Researcher: The target is a universal stress protein from Escherichia: MTYKNILVAVSNNDEDNTLLKKAYEMAKNFNAGLTAIHIDEGLSHLYPGVYSHFSEEMFDGLKNASDRRLVDRLKDFKNIRLRIEQGTIPETLLSLVQEEGFDLLICGHHHTFINRLMPAYRGLINKSAADLLIIPLSDE

The starting nanobody, numbered sequentially along its chain, is: EVQLVESGGGLVQAGGSLRLSCVASGITIGNSILAWYRQPPGNERDWVATIYNSIPVYADSVKGRFTVSRDNAKNTLYLQMNSLEPEDTATYYCWDNTNNIWGQGTLVTVSS

Computed backbone of the complex, before any changes:
């Protein structure tokens, strides 16, 4: 068995370090391409009812700081591609896996993330060309 | 019932410090977008600071002086206010974006 095109879903927090290290070693061992994806679902839900200049300033500040932190986290991993996407986590991930030729999807063991991903993945399991690897992460 | 309760306000002299707390009940504040706002006397409410996914952002007027943080174990949002100026006098509110819920506010008065 070999992998050629690996997608790792990251949450833009410190738990990503363990996930990225494992994904990077797997990509190296298989001589595979590695893409990290972050789906910034929270920022797309920022409440539009705030009337002040604040909503634009707050959103731009959060977006810029979030992107910079993720770029900085990836700088020590050679030949890793970064994708930052908007949308819902299960649908966006599974669409990319199917349409862009990823053969492995690596996800962390975040309770909320898995509960949202698994129902959508169950409906696609017989249509998916990609394996799913769930890595246990410390919640503490 | 989702509820946010602010505390820690009071009277302080210019140059002083205060720490505000916002305790959440009925929700887990986890990765919610949480913010501090303030309403100066006779003025409209202004944004102060927000924390999301452990990323803090600040209005220009408070950068370098205020620090927003949260303690998920205590389900509490904090605002550390240093180098306070009379212009910081306001009622401070916490806000949770997910539920669109505000706290009752806590008054901060900075005397010259």
């Amino acid at each position: 068995m070999t992998y050629k095109n690996i997608l790792v879903a990251v949450s833009n927090n410190d738990e990503d370090n363990t996930l990225l290290k494992k994904a990077y070693e797997m990509a190296k061992n298989f001589n595979a391409g590695l893409t990290a994806i972050h789906i910034d679902e929270g920022l797309s839900h920022l409440y539009p009812g705030v009337y002040s200049h604040f909503s634009e300033e707050m959103f731009d500040g959060l977006k810029n700081a979030s992107d910079r932190r993720l770029v900085d986290r990836l700088k020590d991993f050679k030949n890793i591609r970064l994708r930052i996407e908007q949308g819902t986590i299960p649908e966006t991930l599974l669409s990319l896996v199917q349409e862009e030729g990823f053969d492995l999807l690596i996800c962390g063991h975040h309770h909320t993330f898995i509960n949202r991903l698994m129902p959508a993945y169950r409906g696609l399991i017989n249509k998916s060309a990609a394996d799913l690897l769930i890595i246990p992460l410390s919640d503490e | 019932e989702v509820q946010l309760v602010e505390s820690g306000g009071g009277l302080v002299q210019a140059g002083g410090s205060l720490r505000l707390s916002c305790v959440a009940s009925g929700i887990t504040i986890g990765n919610s977008i949480l913010a501090w706002y303030r309403q100066p006397p006779g003025n409209e409410r202004d944004w102060v600071a927000t924390i999301y996914n452990s990323i803090p952002v600040y209005a220009d007027s408070v950068k370098g002086r205020f620090t927003v943080s949260r303690d998920n174990a205590k389900n509490t949002l904090y605002l550390q206010m240093n180098s306070l100026e009379p212009e910081d006098t306001a009622t401070y509110y916490c806000w949770d974006n997910t539920n669109n819920i505000w706290g009752q506010g806590t008054l901060v008065t900075v005397s010259s």

Modeller: All structures and changes in binding here are computed, not measured.

Researcher: I'm tempted to drop T50→V from the panel. Would that mean missing a better binder?

Modeller: Yes, keep it; predicted binding improves greatly. The starting nanobody has no reliable pose, whereas V50, in CDR2, settles against the target's helical M58 and L62. Swapping threonine's hydroxyl for a methyl probably suits this greasy patch. This mutant becomes the incumbent.

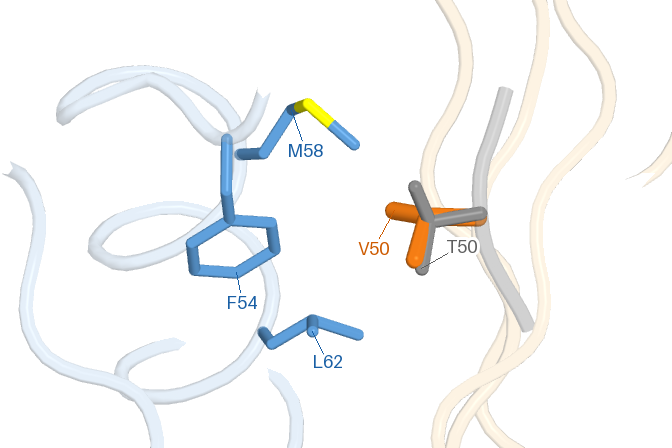
T50→V beside target F54, M58 and L62, with the old side chain gray, the new one orange and target residues blue. Only one of the repeated predictions is pictured each time, with dashes for its possible hydrogen bonds; the text counts only contacts that most of the models share.

Researcher: Would Y52→E, N53→K and N97→A together leave it binding any differently from the incumbent?

Modeller: Yes, more weakly, by prediction. In CDR2, Y52 hydrogen-bonds to the backbone of target G42 and lies against L43 and L62; glutamate only grazes L62. Binder N53 hydrogen-bonds to target S11, N12 and R69, whereas lysine brings positive charge near that arginine. In CDR3, A97 trades target L46 for F54. Either new charge could be responsible.

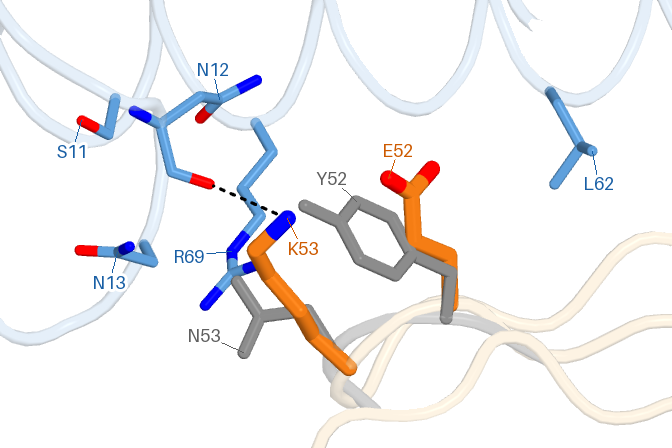
Y52→E and N53→K near target S11, N12, L62 and R69, with the old binder overlaid on the new pose.

Researcher: Give a verdict on I33→H, V50→K and N53→Q: tighter, looser, or same binding?

Modeller: Far looser in the model, with no dependable pose. In the incumbent, CDR1's I33 rests on target L46, and V50 on M58 and L62. Polar or charged groups plausibly suit neither spot, though the change at binder N53 may also contribute.

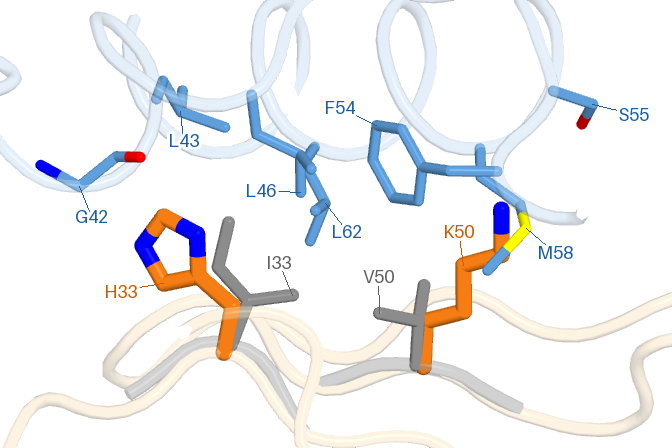
I33→H and V50→K near target L46, M58 and L62, overlaid on the incumbent's pose.

Researcher: Would S32→L, S54→G and N97→V strengthen the grip?

Modeller: Yes, predicted binding strengthens. Binder position 32 has no lasting contact either way, and 54 still just brushes target R69. V97 meets target L46 as asparagine did, perhaps as a better hydrophobic partner. Binder I33 now meets target L43, and framework R45 and W47 gain target H53 and S55, although binder W95 loses H53. No replacement can be credited alone; all three enter the incumbent.

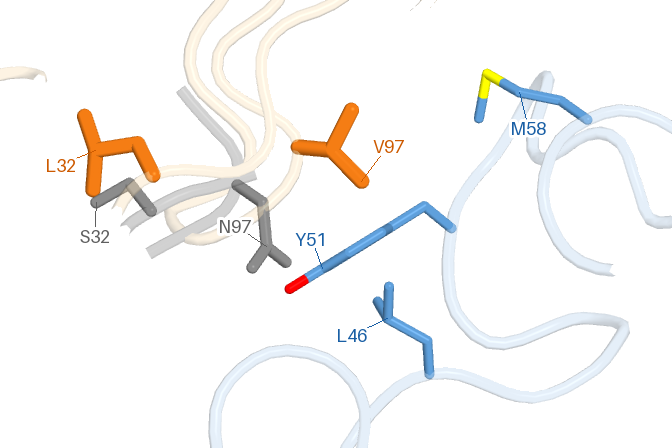
N97→V and S32→L, with target L46, Y51 and M58.

Researcher: Does combining I33→V, Y52→W and N100→D hurt binding?

Modeller: Yes, it is predicted to hurt badly. Binder V33 touches target L46 instead of L43. W52 keeps target L43 and L62 but loses G42 and its hydrogen bond, while CDR3's D100 stays on target Y51. That lost bond is one suspect among several.

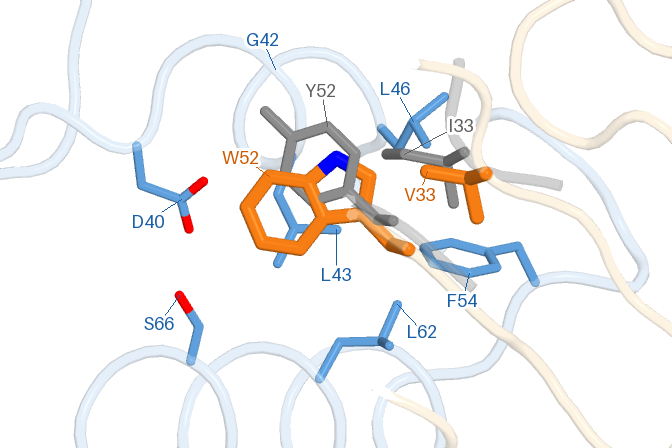
Y52→W and I33→V near target G42, L43, L46 and L62.

Researcher: True or false: compared with the incumbent, A35→V changes binding very little.

Modeller: False; modelled binding deteriorates. Alanine, in CDR1, only skims target M58, and valine presses against it. Yet binder W47 loses target S55 and binder I55 loses L62, suggesting that the extra bulk unsettles the surrounding fit.

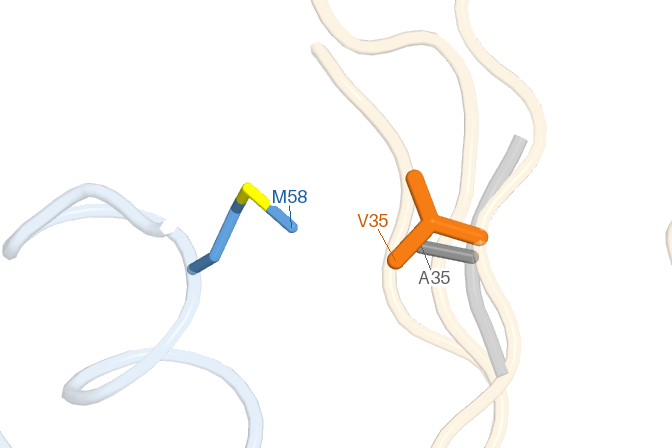
A35→V beside target M58.

Researcher: Would dropping Y52→Q from the panel mean missing a better binder?

Modeller: No, drop it; predicted binding declines steeply. Glutamine loses the hydrogen bond to target G42 and hardly reaches L43 and L62. Although it can form hydrogen bonds, it lacks the broad ring that seems to fit against these leucines.

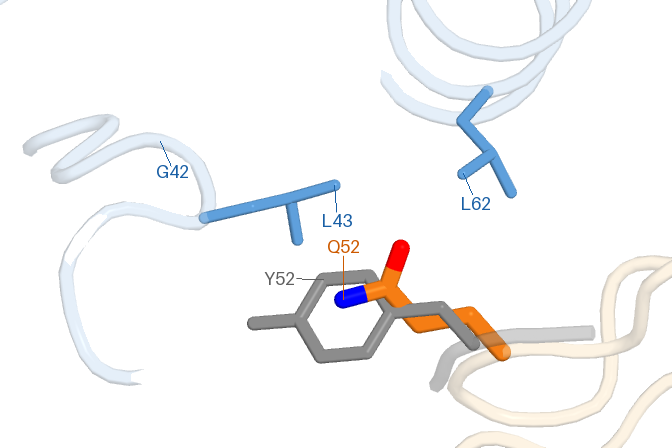
Y52→Q beside target G42, L43 and L62.

Researcher: Would I33→P make any difference to binding?

Modeller: Yes, it is expected to bind much more weakly. Proline contacts target L46 in place of L43, and binder I55 comes off L62. Those modest shifts hardly explain the fall; proline may also strain the CDR1 backbone.

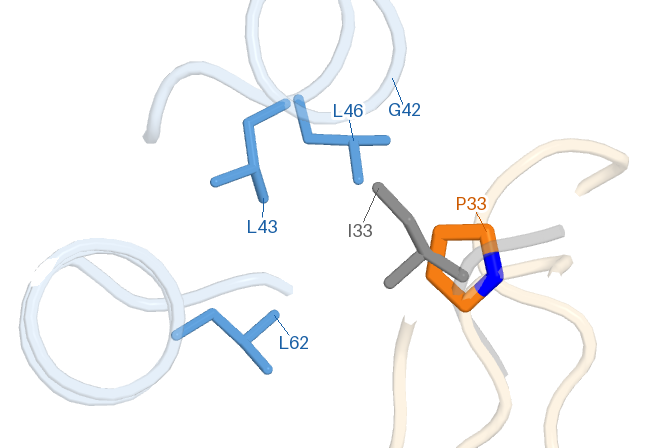
I33→P near target L43, L46 and L62.

Researcher: Tighter, looser, or the same with I33→F, V50→F and N53→S?

Modeller: Much looser, as computed. Binder F33 leaves target L43 for Y47, F54, M58 and L62, and binder F50 adds target G61. Serine hydrogen-bonds to target R69 but gives up S11 and N12. The pose moves, and binder W47 loses its hydrogen bond to target E57. The rings may be too bulky for the original fit.

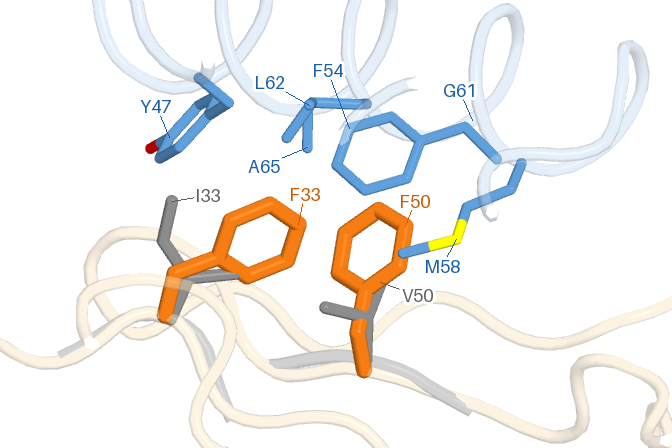
I33→F and V50→F near target Y47, F54, M58 and L62, with the old binder overlaid on the new pose.

Researcher: Would I55→V strengthen the hold on the target?

Modeller: No, it sharply weakens the predicted hold. This CDR2 isoleucine spans L62, A65, S66 and R69 along the target helix; valine keeps only A65 and R69. Binder N53 also loses its bond to target S11. Isoleucine's extra reach appears to matter.

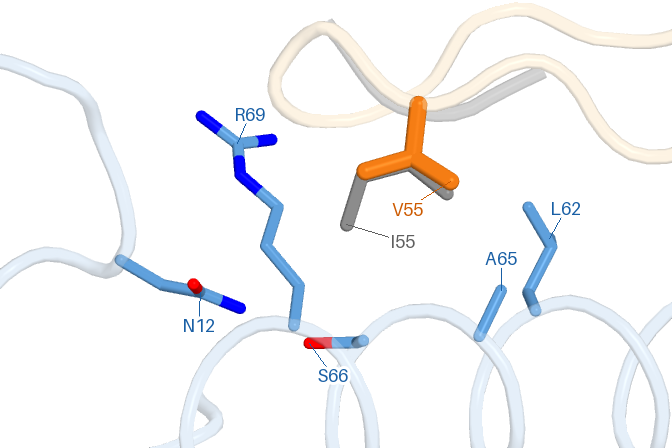
I55→V beside target L62, A65, S66 and R69.

Researcher: Does N100→Y hurt binding?

Modeller: Yes, the model says it does. Tyrosine lies against target Y51 just as asparagine does, gaining no new partner, while binder I55 loses target L62. The contacts offer no clear reason for the decline.

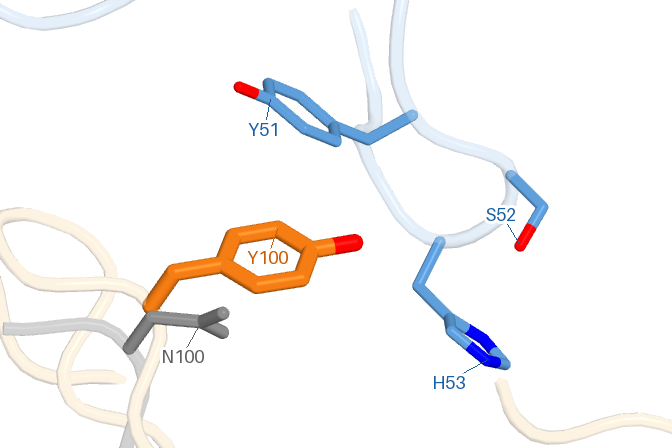
N100→Y beside target Y51, S52 and H53.

Researcher: True or false: Y52→F, V57→S and N100→S together change binding very little.

Modeller: False; predicted binding deteriorates severely, and no trustworthy pose remains. Phenylalanine lacks the hydroxyl that could bond to target G42. Serine replaces CDR2's V57, a hydrophobic cover for target G61 and L62, and also N100, which meets target Y51. Their effects cannot be separated.

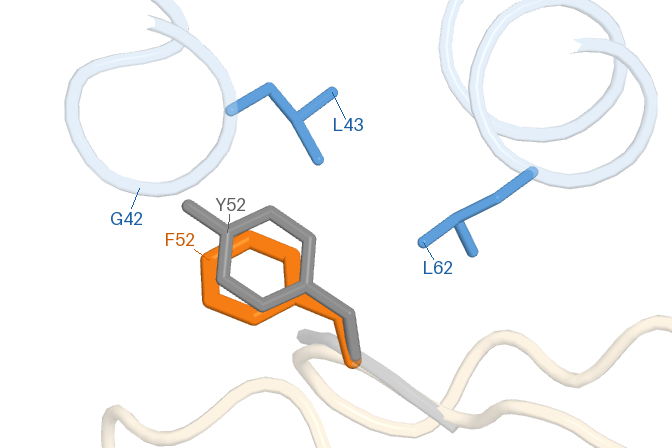
Y52→F near target G42, L43 and L62, overlaid on the incumbent's pose.

Researcher: Suppose I drop the mutant with I55→L, V97→P and N100→L. Would I miss a better binder?

Modeller: No; expected binding declines. Binder L55 retains target A65, S66 and R69 but misses L62, perhaps because it branches differently. Binder P97 adds target F54 to L46, and L100 stays on target Y51, but binder W95 loses that tyrosine. No single cause is isolated.

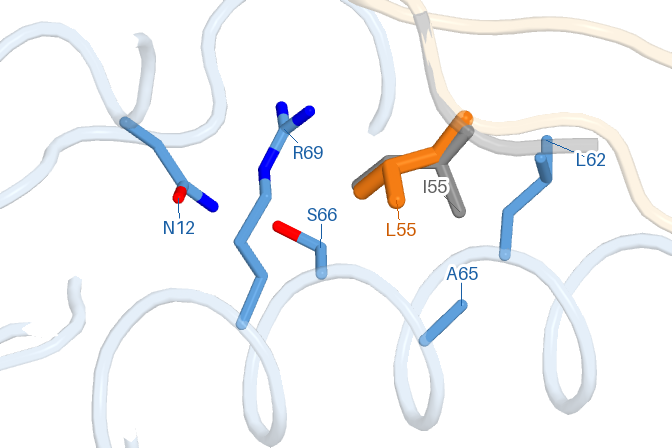
I55→L beside target L62, A65, S66 and R69.

Researcher: Would V50→N, N53→K and G54→D bind any differently from the incumbent?

Modeller: Yes, far more weakly in the prediction, with no credible pose. Asparagine puts a polar group where valine meets target M58 and L62, and lysine again risks repelling target R69. Aspartate, where glycine grazes R69, might attract it, but evidently cannot rescue the combination.

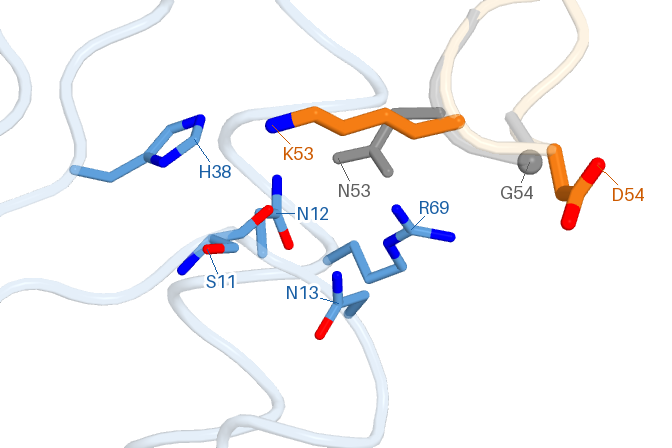
N53→K and G54→D near target S11, N12 and R69, overlaid on the incumbent's pose.

Researcher: Your verdict on Y52→A: tighter, looser, or the same?

Modeller: Far looser, as modelled. Alanine loses target G42 and L43 and scarcely touches L62, while binder N53 loses its bond to target S11. As with glutamine, removing the tyrosine seems to cost both packing and a polar anchor.

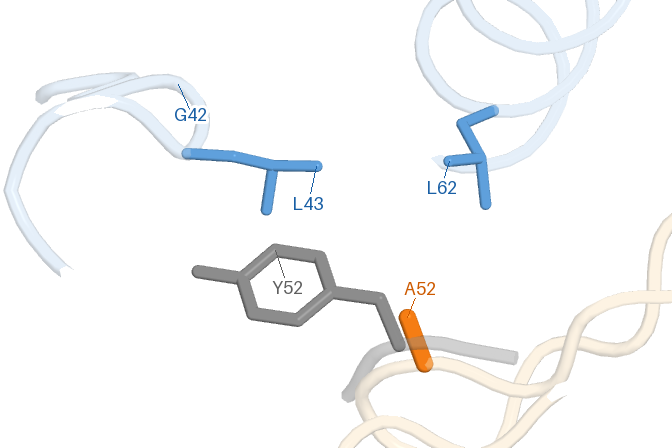
Y52→A beside target G42, L43 and L62.

Researcher: Which design is best overall?

Modeller: The one carrying T50→V, S32→L, S54→G and N97→V. Its predicted binding far exceeds the start's, though confidence in the interface is only moderate.

Its sequence is: EVQLVESGGGLVQAGGSLRLSCVASGITIGNLILAWYRQPPGNERDWVAVIYNGIPVYADSVKGRFTVSRDNAKNTLYLQMNSLEPEDTATYYCWDVTNNIWGQGTLVTVSS

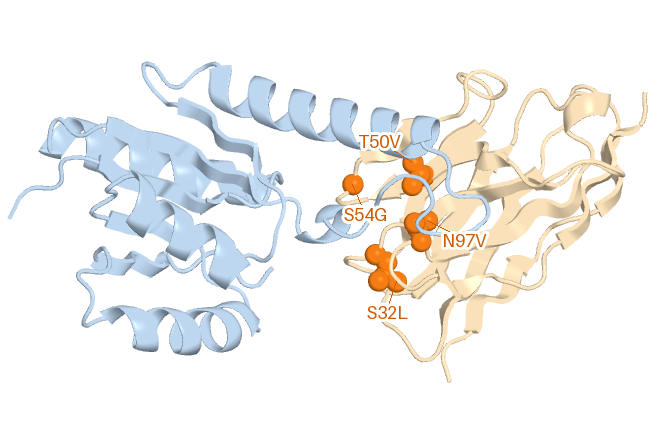
The whole final complex, with the target pale blue, the binder pale orange and side chains that differ from the start as orange spheres.

Researcher: What does this target want from a binder?

Modeller: The predictions favor closely fitted hydrophobic side chains around target L43, M58 and L62: binder I33, V50, I55 and V57, with small A35 alongside. They favor tyrosine at binder 52, combining packing with a hydrogen bond to target G42. Binder N53 supplies backbone bonds at the edge, though it is never replaced alone. Framework Y37 and W47 and CDR3's W95, V97 and N100 cover the target's stretch from L46 to M58.

The predictions argue against losing the ring at binder 52, shortening 55, proline at 33, and added bulk at 35 or 100. Less directly, they disfavor positive charge near target R69 and polar or oversized groups at binder 33 and 50.